User: One arginine stands out on the KTSC domain-containing protein: it sits on a helix, and several side chains of a 92-residue minibinder crowd around it. Here are the two chains I'm asking about.
Target: MDRIRIKSNDLKSVGYDESMQTLEIEFHHGGVYQYFGVPKKIYDGLMKSVLSHGQYHTRYIKNRYRHEKSL
Starting binder: MFKRLKKLVTDEEIESFFDILIDHGPFPDFDAKEAVDDFVDAVIKKKKKEAKGISKKEIKEFKRFLRENILPEFKKNPDKKYLMKVWRILRN

A model of the two together, with the target as the first chain:
Amino acid sequence: MDRIRIKSNDLKSVGYDESMQTLEIEFHHGGVYQYFGVPKKIYDGLMKSVLSHGQYHTRYIKNRYRHEKSL
Amino acid sequence: MFKRLKKLVTDEEIESFFDILIDHGPFPDFDAKEAVDDFVDAVIKKKKKEAKGISKKEIKEFKRFLRENILPEFKKNPDKKYLMKVWRILRN
Repeated sequence: MDRIRIKSNDLKSVGYDESMQTLEIEFHHGGVYQYFGVPKKIYDGLMKSVLSHGQYHTRYIKNRYRHEKSL
Repeated sequence: MFKRLKKLVTDEEIESFFDILIDHGPFPDFDAKEAVDDFVDAVIKKKKKEAKGISKKEIKEFKRFLRENILPEFKKNPDKKYLMKVWRILRN
């Protein structure tokens, strides 16, 4: 899955695969995580919200979608 | 009322906030009042220069204003087009 580098204190890059509904997040402090069952509208919200990417992730993604460390 | 704070919040920003309410409202741990507060704080943080001189009291009152005027309308009709109409009335 291809990722886009973003300007964030906590998140280094973010990728999304709509067909698999899978969000992939690389963290500056290490680790790549895949979040499953994530609708595209949630990825759009992460990228468009006035909230920081880290705050959006903490509030609306981290504890709401099953995830696994992929690297 | 709240002329500077209403001017700070663009239609694009409030629309994306309504997306948060609609997309995350069904989750049992969602706190809509917290979401309002986070939204206002994020706008002020992003626009520090334009927000200079706005008191903490006015910010607190604006958060209450949004909670009291938007959240009941969200409960009544969780629809983005409707909420944008509500916002356009409130910002005037």
Which arginine is it, and what surrounds it?

Expert: It is the target's Arg64. In the starting model, the binder's His24 hydrogen-bonds to it, Phe27 packs against it and Asp29 forms a salt bridge with it. Nearby are the target's Lys41, Tyr56, Arg59 and Tyr60, and a loop around Val50. Structures and binding effects here are all computed, and only experiments could confirm them. Each step below is compared with the running best, which at first is the starting design.

User: Take D23N first. What does that position do?

Expert: Asp23, on the binder's helix 2, packs against the target's Lys41 and pairs with its charge. The substitution is predicted to strengthen binding, so it is carried forward. Asn23 still packs on Lys41 but has no salt bridge. Perhaps that surface charge pair gave little net benefit, though the contacts alone don't show why losing it helps.

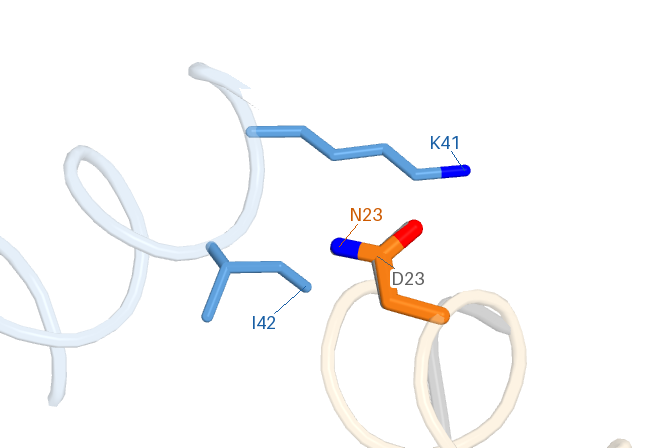
D23N, with the old side chain in gray, the new one in orange and the target's Lys41 and Ile42 in blue. Dashes in these pictures mark polar contacts in a single prediction; a bond that most other predictions lack is treated as absent in the text.

User: Next door, what about H24N?

Expert: His24 packs on the target's Ile42 and Tyr60 and hydrogen-bonds to Tyr56 and Arg64. With asparagine there, the binder is predicted to bind more tightly, and this becomes the running best. Asn24 keeps the Arg64 hydrogen bond and the Tyr60 packing, but loses the contact with Ile42 and the bond to Tyr56. Elsewhere, the binder's Asp38 now reaches the target's Gln55. A small, neutral polar group probably suits this spot.

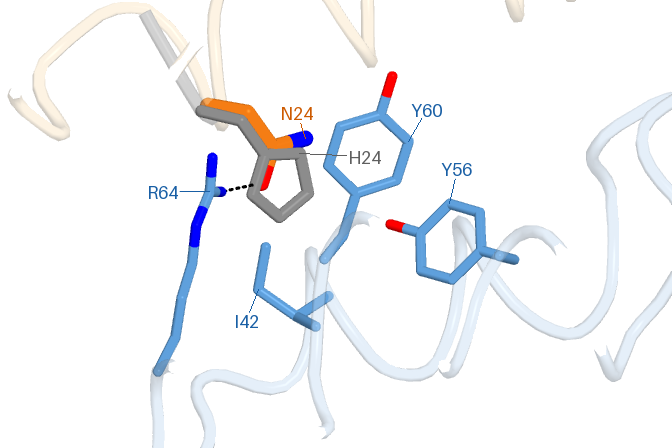
H24N beside the target's Ile42, Tyr56, Tyr60 and Arg64.

User: Now helix 3: A35M?

Expert: Ala35 only grazes the target's Tyr60. By the model, the methionine version is much less likely to bind, so the running best stands. The prediction doesn't settle on a placement for this variant, so there are no new contacts to read and no clear reason to give.

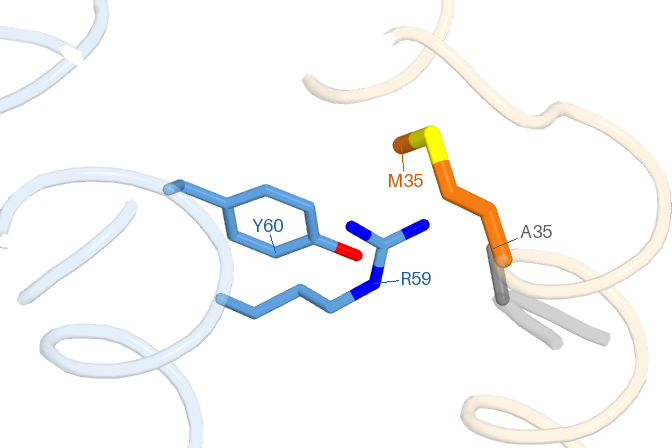
A35M, shown with the target's Arg59 and Tyr60.

User: And D29Q, in the loop after helix 2?

Expert: Asp29 forms a salt bridge with the target's Arg64. Replacing it is predicted to weaken binding greatly, and the substitution is dropped. The variant has no reliable modelled pose. Glutamine is polar but uncharged, so the likely loss is the negative charge facing the arginine.

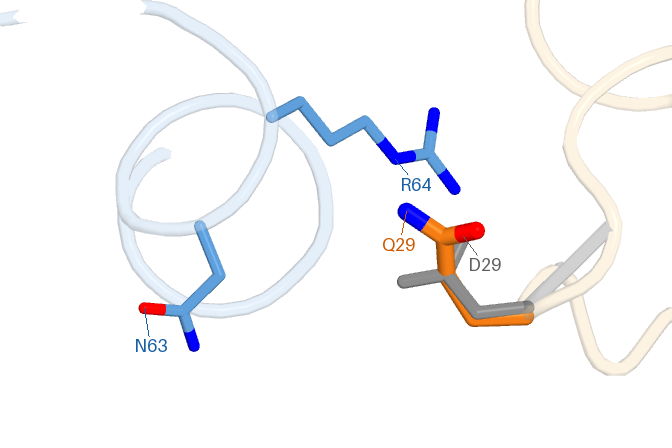
D29Q, with the target's Asn63 and Arg64.

User: Back on helix 2, what does N24R do?

Expert: Asn24 packs on the target's Tyr60 and Arg64 and hydrogen-bonds to that arginine. The arginine variant is far inferior by the score, and the running best is unchanged. Its position on the target is too uncertain to describe. A second positive charge beside Arg64 would probably be repelled.

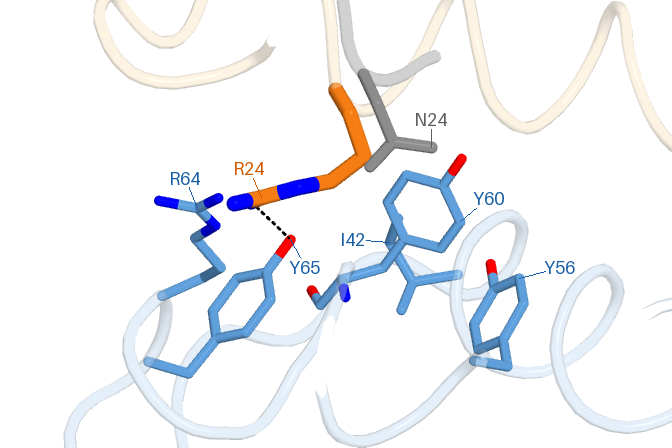
N24R near the target's Ile42, Tyr56, Tyr60, Arg64 and Tyr65.

User: Suppose two changes come together, N23D + A35L?

Expert: Asn23 packs on the target's Lys41, while Ala35 makes only slight contact with Tyr60. The pair is predicted to bind much more weakly and isn't kept. Again the model gives no dependable pose. N23D undoes the first step, which fits a preference for asparagine, but this test can't divide the blame between the two substitutions.

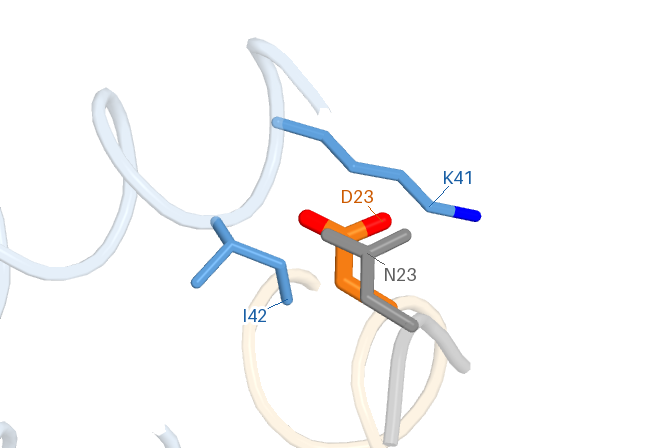
The N23D part of the double substitution, with the target's Lys41 and Ile42.

User: What about S16A, further up helix 2?

Expert: Ser16 lies at the edge of the interface, lightly touching the target's Lys48, Ser49 and Val50. The score hardly moves, and the running best stays. Ala16 keeps only a faint contact with Lys48. Little was touching here, so there was probably little to lose.

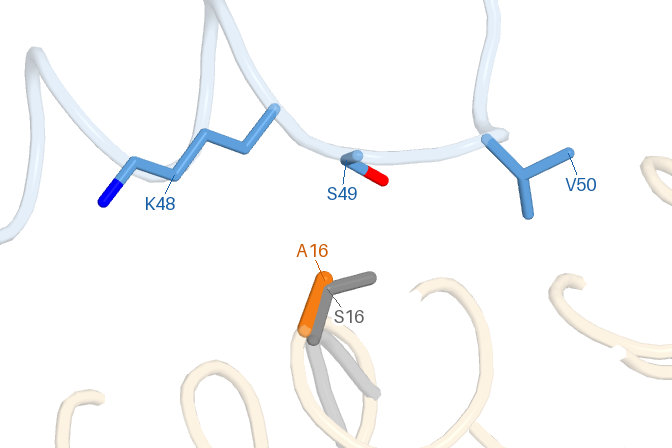
S16A, with the target's Lys48, Ser49 and Val50.

User: Position 23 again: N23Q?

Expert: Asn23 packs on the target's Lys41. Glutamine, one carbon longer, makes the design far less likely to bind, by the model, so asparagine remains. Yet Gln23 packs on both Lys41 and Ile42, so counting contacts would mislead here. The extra length may fit poorly, but the contacts don't establish that.

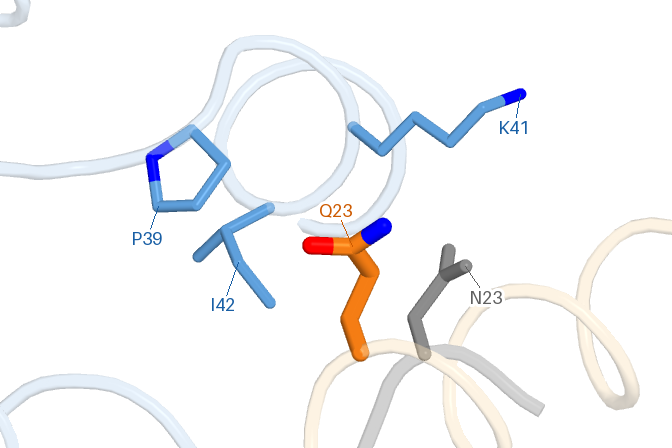
N23Q, drawn with the target's Pro39, Lys41 and Ile42.

User: How about F27Y, in the loop?

Expert: Phe27 packs on the target's Arg64. The tyrosine version is superior by the score and becomes the running best. Tyr27 keeps that packing and adds a hydrogen bond to the target's Tyr65. Around it, Asn24 gains a hydrogen bond to Tyr56, Ile20 trades Tyr56 for Leu51, and the binder's Val43 loses its packing on Val50. The likely gain is a polar group added to a ring that already fits.

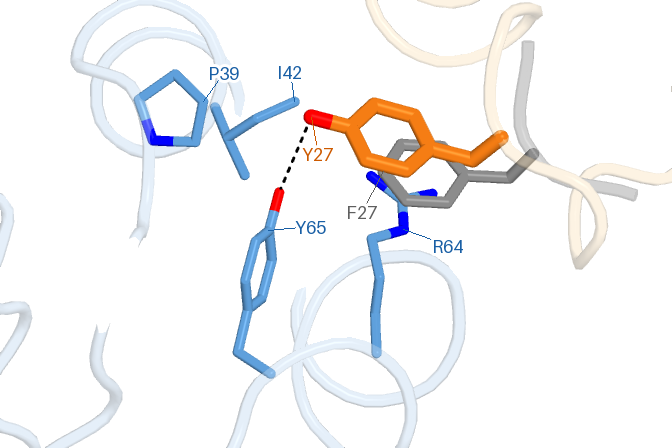
F27Y, with the target's Pro39, Ile42, Arg64 and Tyr65.

User: Then I20Y, on helix 2?

Expert: Ile20 packs on the target's Ser49, Leu51 and Tyr60. Tyrosine in its place is predicted to weaken binding severely, and isoleucine is retained. No trustworthy placement emerges for the variant. The larger, more polar side chain probably doesn't suit a spot filled by a compact greasy one.

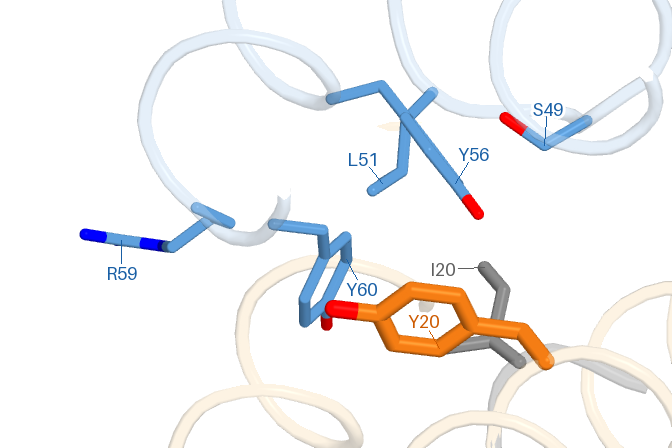
I20Y laid onto the earlier design's pose, with the target's Ser49, Leu51, Tyr56, Arg59 and Tyr60.

User: What if the loop position becomes leucine, Y27L?

Expert: Tyr27 packs on the target's Arg64 and hydrogen-bonds to Tyr65. Leucine is predicted to bind far more weakly, so tyrosine stays. Leu27 still packs on Arg64 but can't make the hydrogen bond. Asn24 also loses its bond to Tyr56, while Ile20 and Val43 return to their earlier contacts with Tyr56 and Val50. Losing both the aromatic ring and the polar group is the probable cost.

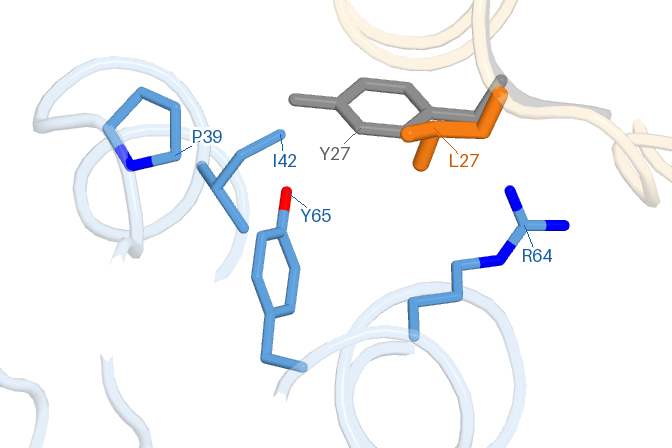
Y27L beside the target's Pro39, Ile42, Arg64 and Tyr65.

User: Another pair: E13F + K47N?

Expert: Glu13, on helix 2, just brushes the target's Val50; Lys47, in a loop after helix 3, has no steady contact with the target. Together they are predicted to strengthen binding, and both are carried forward. Phe13 now packs on Val50, as does the binder's Ser16, while Asn47 still touches nothing consistently. A greasy ring against valine is a plausible source of the gain, but the two changes were never separated.

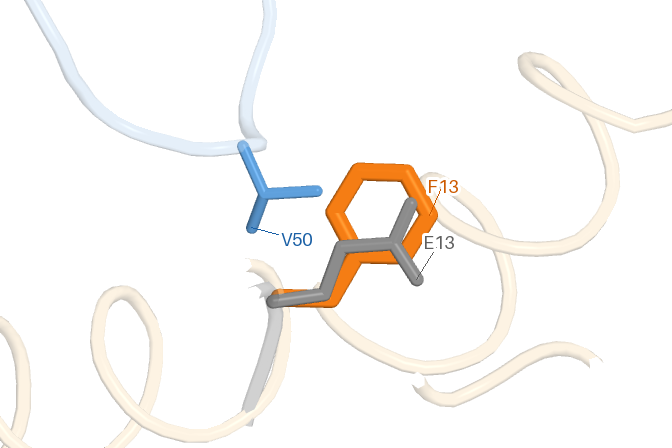
The E13F part of the double substitution, with the target's Val50.

User: And N23D + N24F?

Expert: Asn23 packs on the target's Lys41; Asn24 packs on Tyr60 and hydrogen-bonds to Tyr56 and Arg64. The double variant is much inferior by the score, so both asparagines remain. Asp23 regains its salt bridge with Lys41, and Phe24 packs on Ile42, Tyr60 and Arg64 without either hydrogen bond. Ser16 also loses its contacts with Val50. The missing polar group at 24 may matter, but the pair can't show which change does the harm.

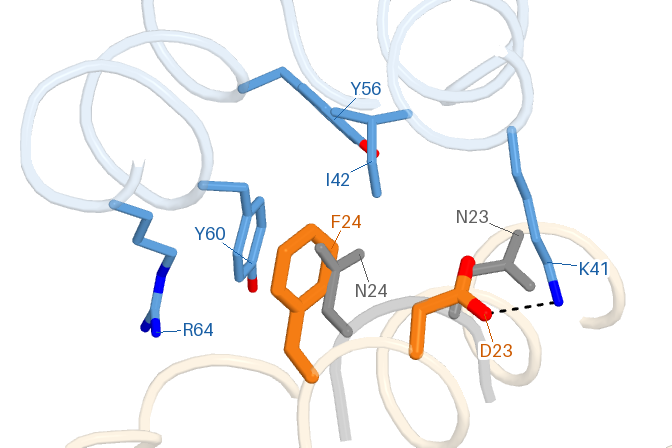
N23D + N24F, with the target's Lys41, Ile42, Tyr56, Tyr60 and Arg64.

User: Could a negative charge serve next to the arginine: Y27E?

Expert: Tyr27 packs on the target's Arg64 and hydrogen-bonds to Tyr65. The glutamate variant is predicted to bind more weakly, a plain loss but a smaller one than leucine's, and it is set aside. Glu27 packs on Arg64 but has no bond to Tyr65. Opposite charge apparently doesn't replace what the aromatic ring and its hydroxyl provide.

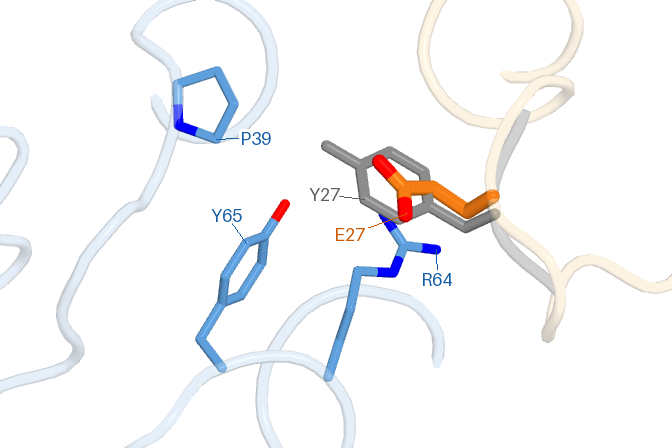
Y27E, with the target's Pro39, Arg64 and Tyr65.

User: What does A35L do by itself?

Expert: Ala35 just touches the target's Tyr60. Predicted binding is about level, so the running best keeps alanine. Leu35 adds only a light touch on Leu51, which may be why little changes. Since leucine is tolerated here, greater bulk alone doesn't explain the methionine result.

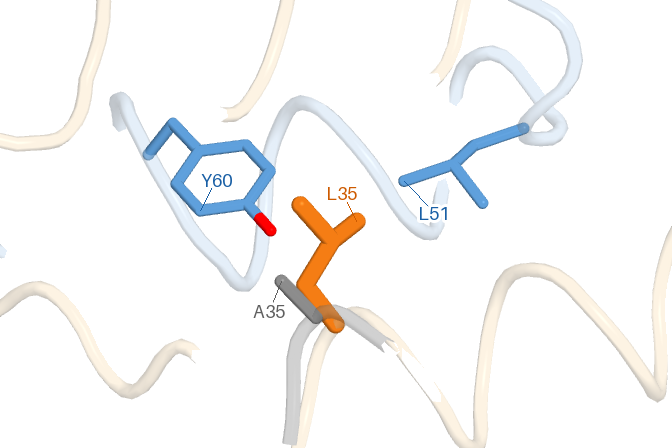
A35L near the target's Leu51 and Tyr60.

User: On the same helix, D38Q?

Expert: Asp38 forms a salt bridge with the target's Arg59, and packs on and hydrogen-bonds to Gln55. The glutamine variant is far less likely to bind, by the model, and aspartate stays. Its pose can't be relied on. As at position 29, the loss of a negative charge facing an arginine is the likely reason.

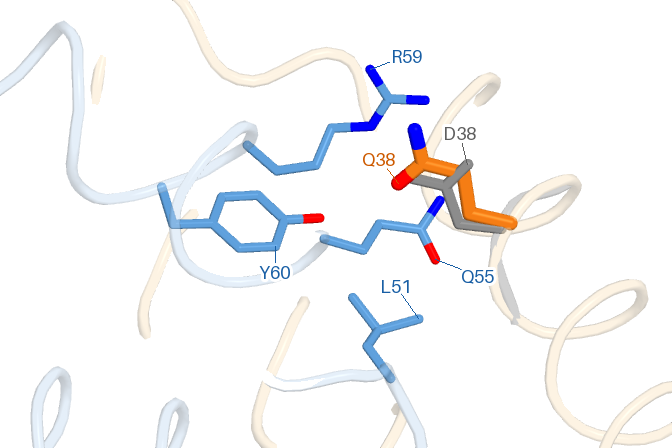
D38Q laid onto the earlier design's pose, with the target's Leu51, Gln55, Arg59 and Tyr60.

User: And lysine at 24, N24K?

Expert: Asn24 hydrogen-bonds to the target's Tyr56 and Arg64 and packs on Tyr60. Lysine is predicted to weaken binding greatly, and the running best holds. The model can't place this variant with confidence. As with arginine at this position, positive charge near Arg64 is the probable problem.

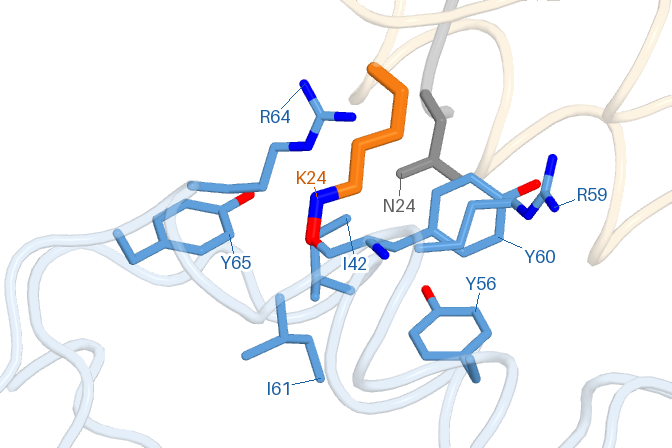
N24K, with the target's Ile42, Tyr56, Arg59, Tyr60, Ile61, Arg64 and Tyr65.

User: What about D29N + F30M in the loop?

Expert: Asp29 forms a salt bridge with the target's Arg64, and Phe30 packs on Tyr60. The pair is far inferior by the score and isn't adopted. It too lacks a clear pose. Losing the charge at 29 would fit the earlier glutamine result, but the share due to Phe30 remains unknown.

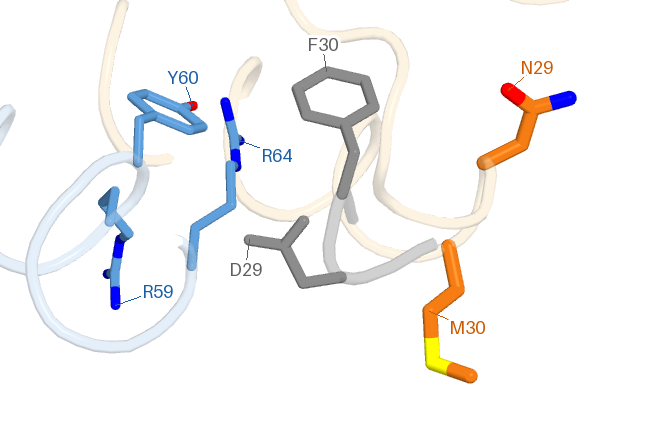
D29N + F30M laid onto the earlier design's pose, with the target's Arg59, Tyr60 and Arg64.

User: So which design ends up as the overall best?

Expert: The one carrying E13F, D23N, H24N, F27Y and K47N. It is predicted to bind far more tightly than the starting design, with a confidently modelled interface.
Final binder: MFKRLKKLVTDEFIESFFDILINNGPYPDFDAKEAVDDFVDAVIKKNKKEAKGISKKEIKEFKRFLRENILPEFKKNPDKKYLMKVWRILRN

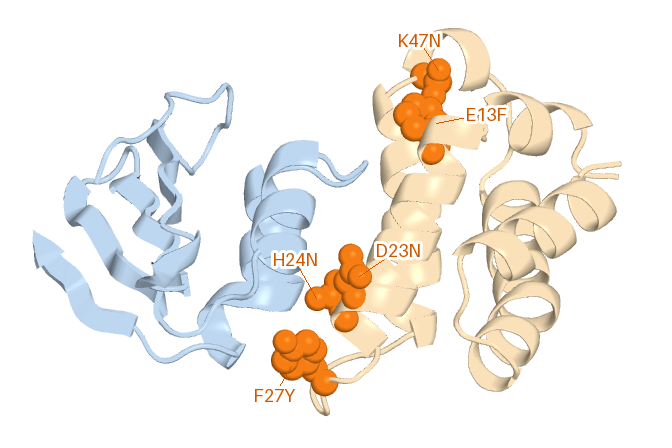
The whole complex, target in pale blue and binder in pale orange, with the side chains that differ from the start as orange spheres.

User: What does this target want from a binder, then?

Expert: The predictions favor matching each patch with its own chemistry. Facing the target's Arg64 and Arg59, keep short, negatively charged side chains at 29 and 38; neutral glutamine fares badly at both. Glu34 also pairs with Arg59, though it was never varied.

At 24, use a small, neutral polar residue, and avoid lysine and arginine. At 23, asparagine is favored over both aspartate and glutamine, even though those make as many contacts or more. At 27, choose tyrosine: phenylalanine ranks lower, and glutamate and leucine lose the bond to Tyr65.

Around the target's Val50 and Leu51, greasy side chains seem to suit. Keep Ile20 rather than tyrosine, and consider Phe13, remembering that it was only tested together with K47N. Phe39 and Ala42 pack here too, but are untested. Position 35 tolerates leucine but not methionine, for reasons the contacts leave open. Above all, don't judge a substitution by its number of contacts: N23Q gains one and is still predicted to bind far more weakly.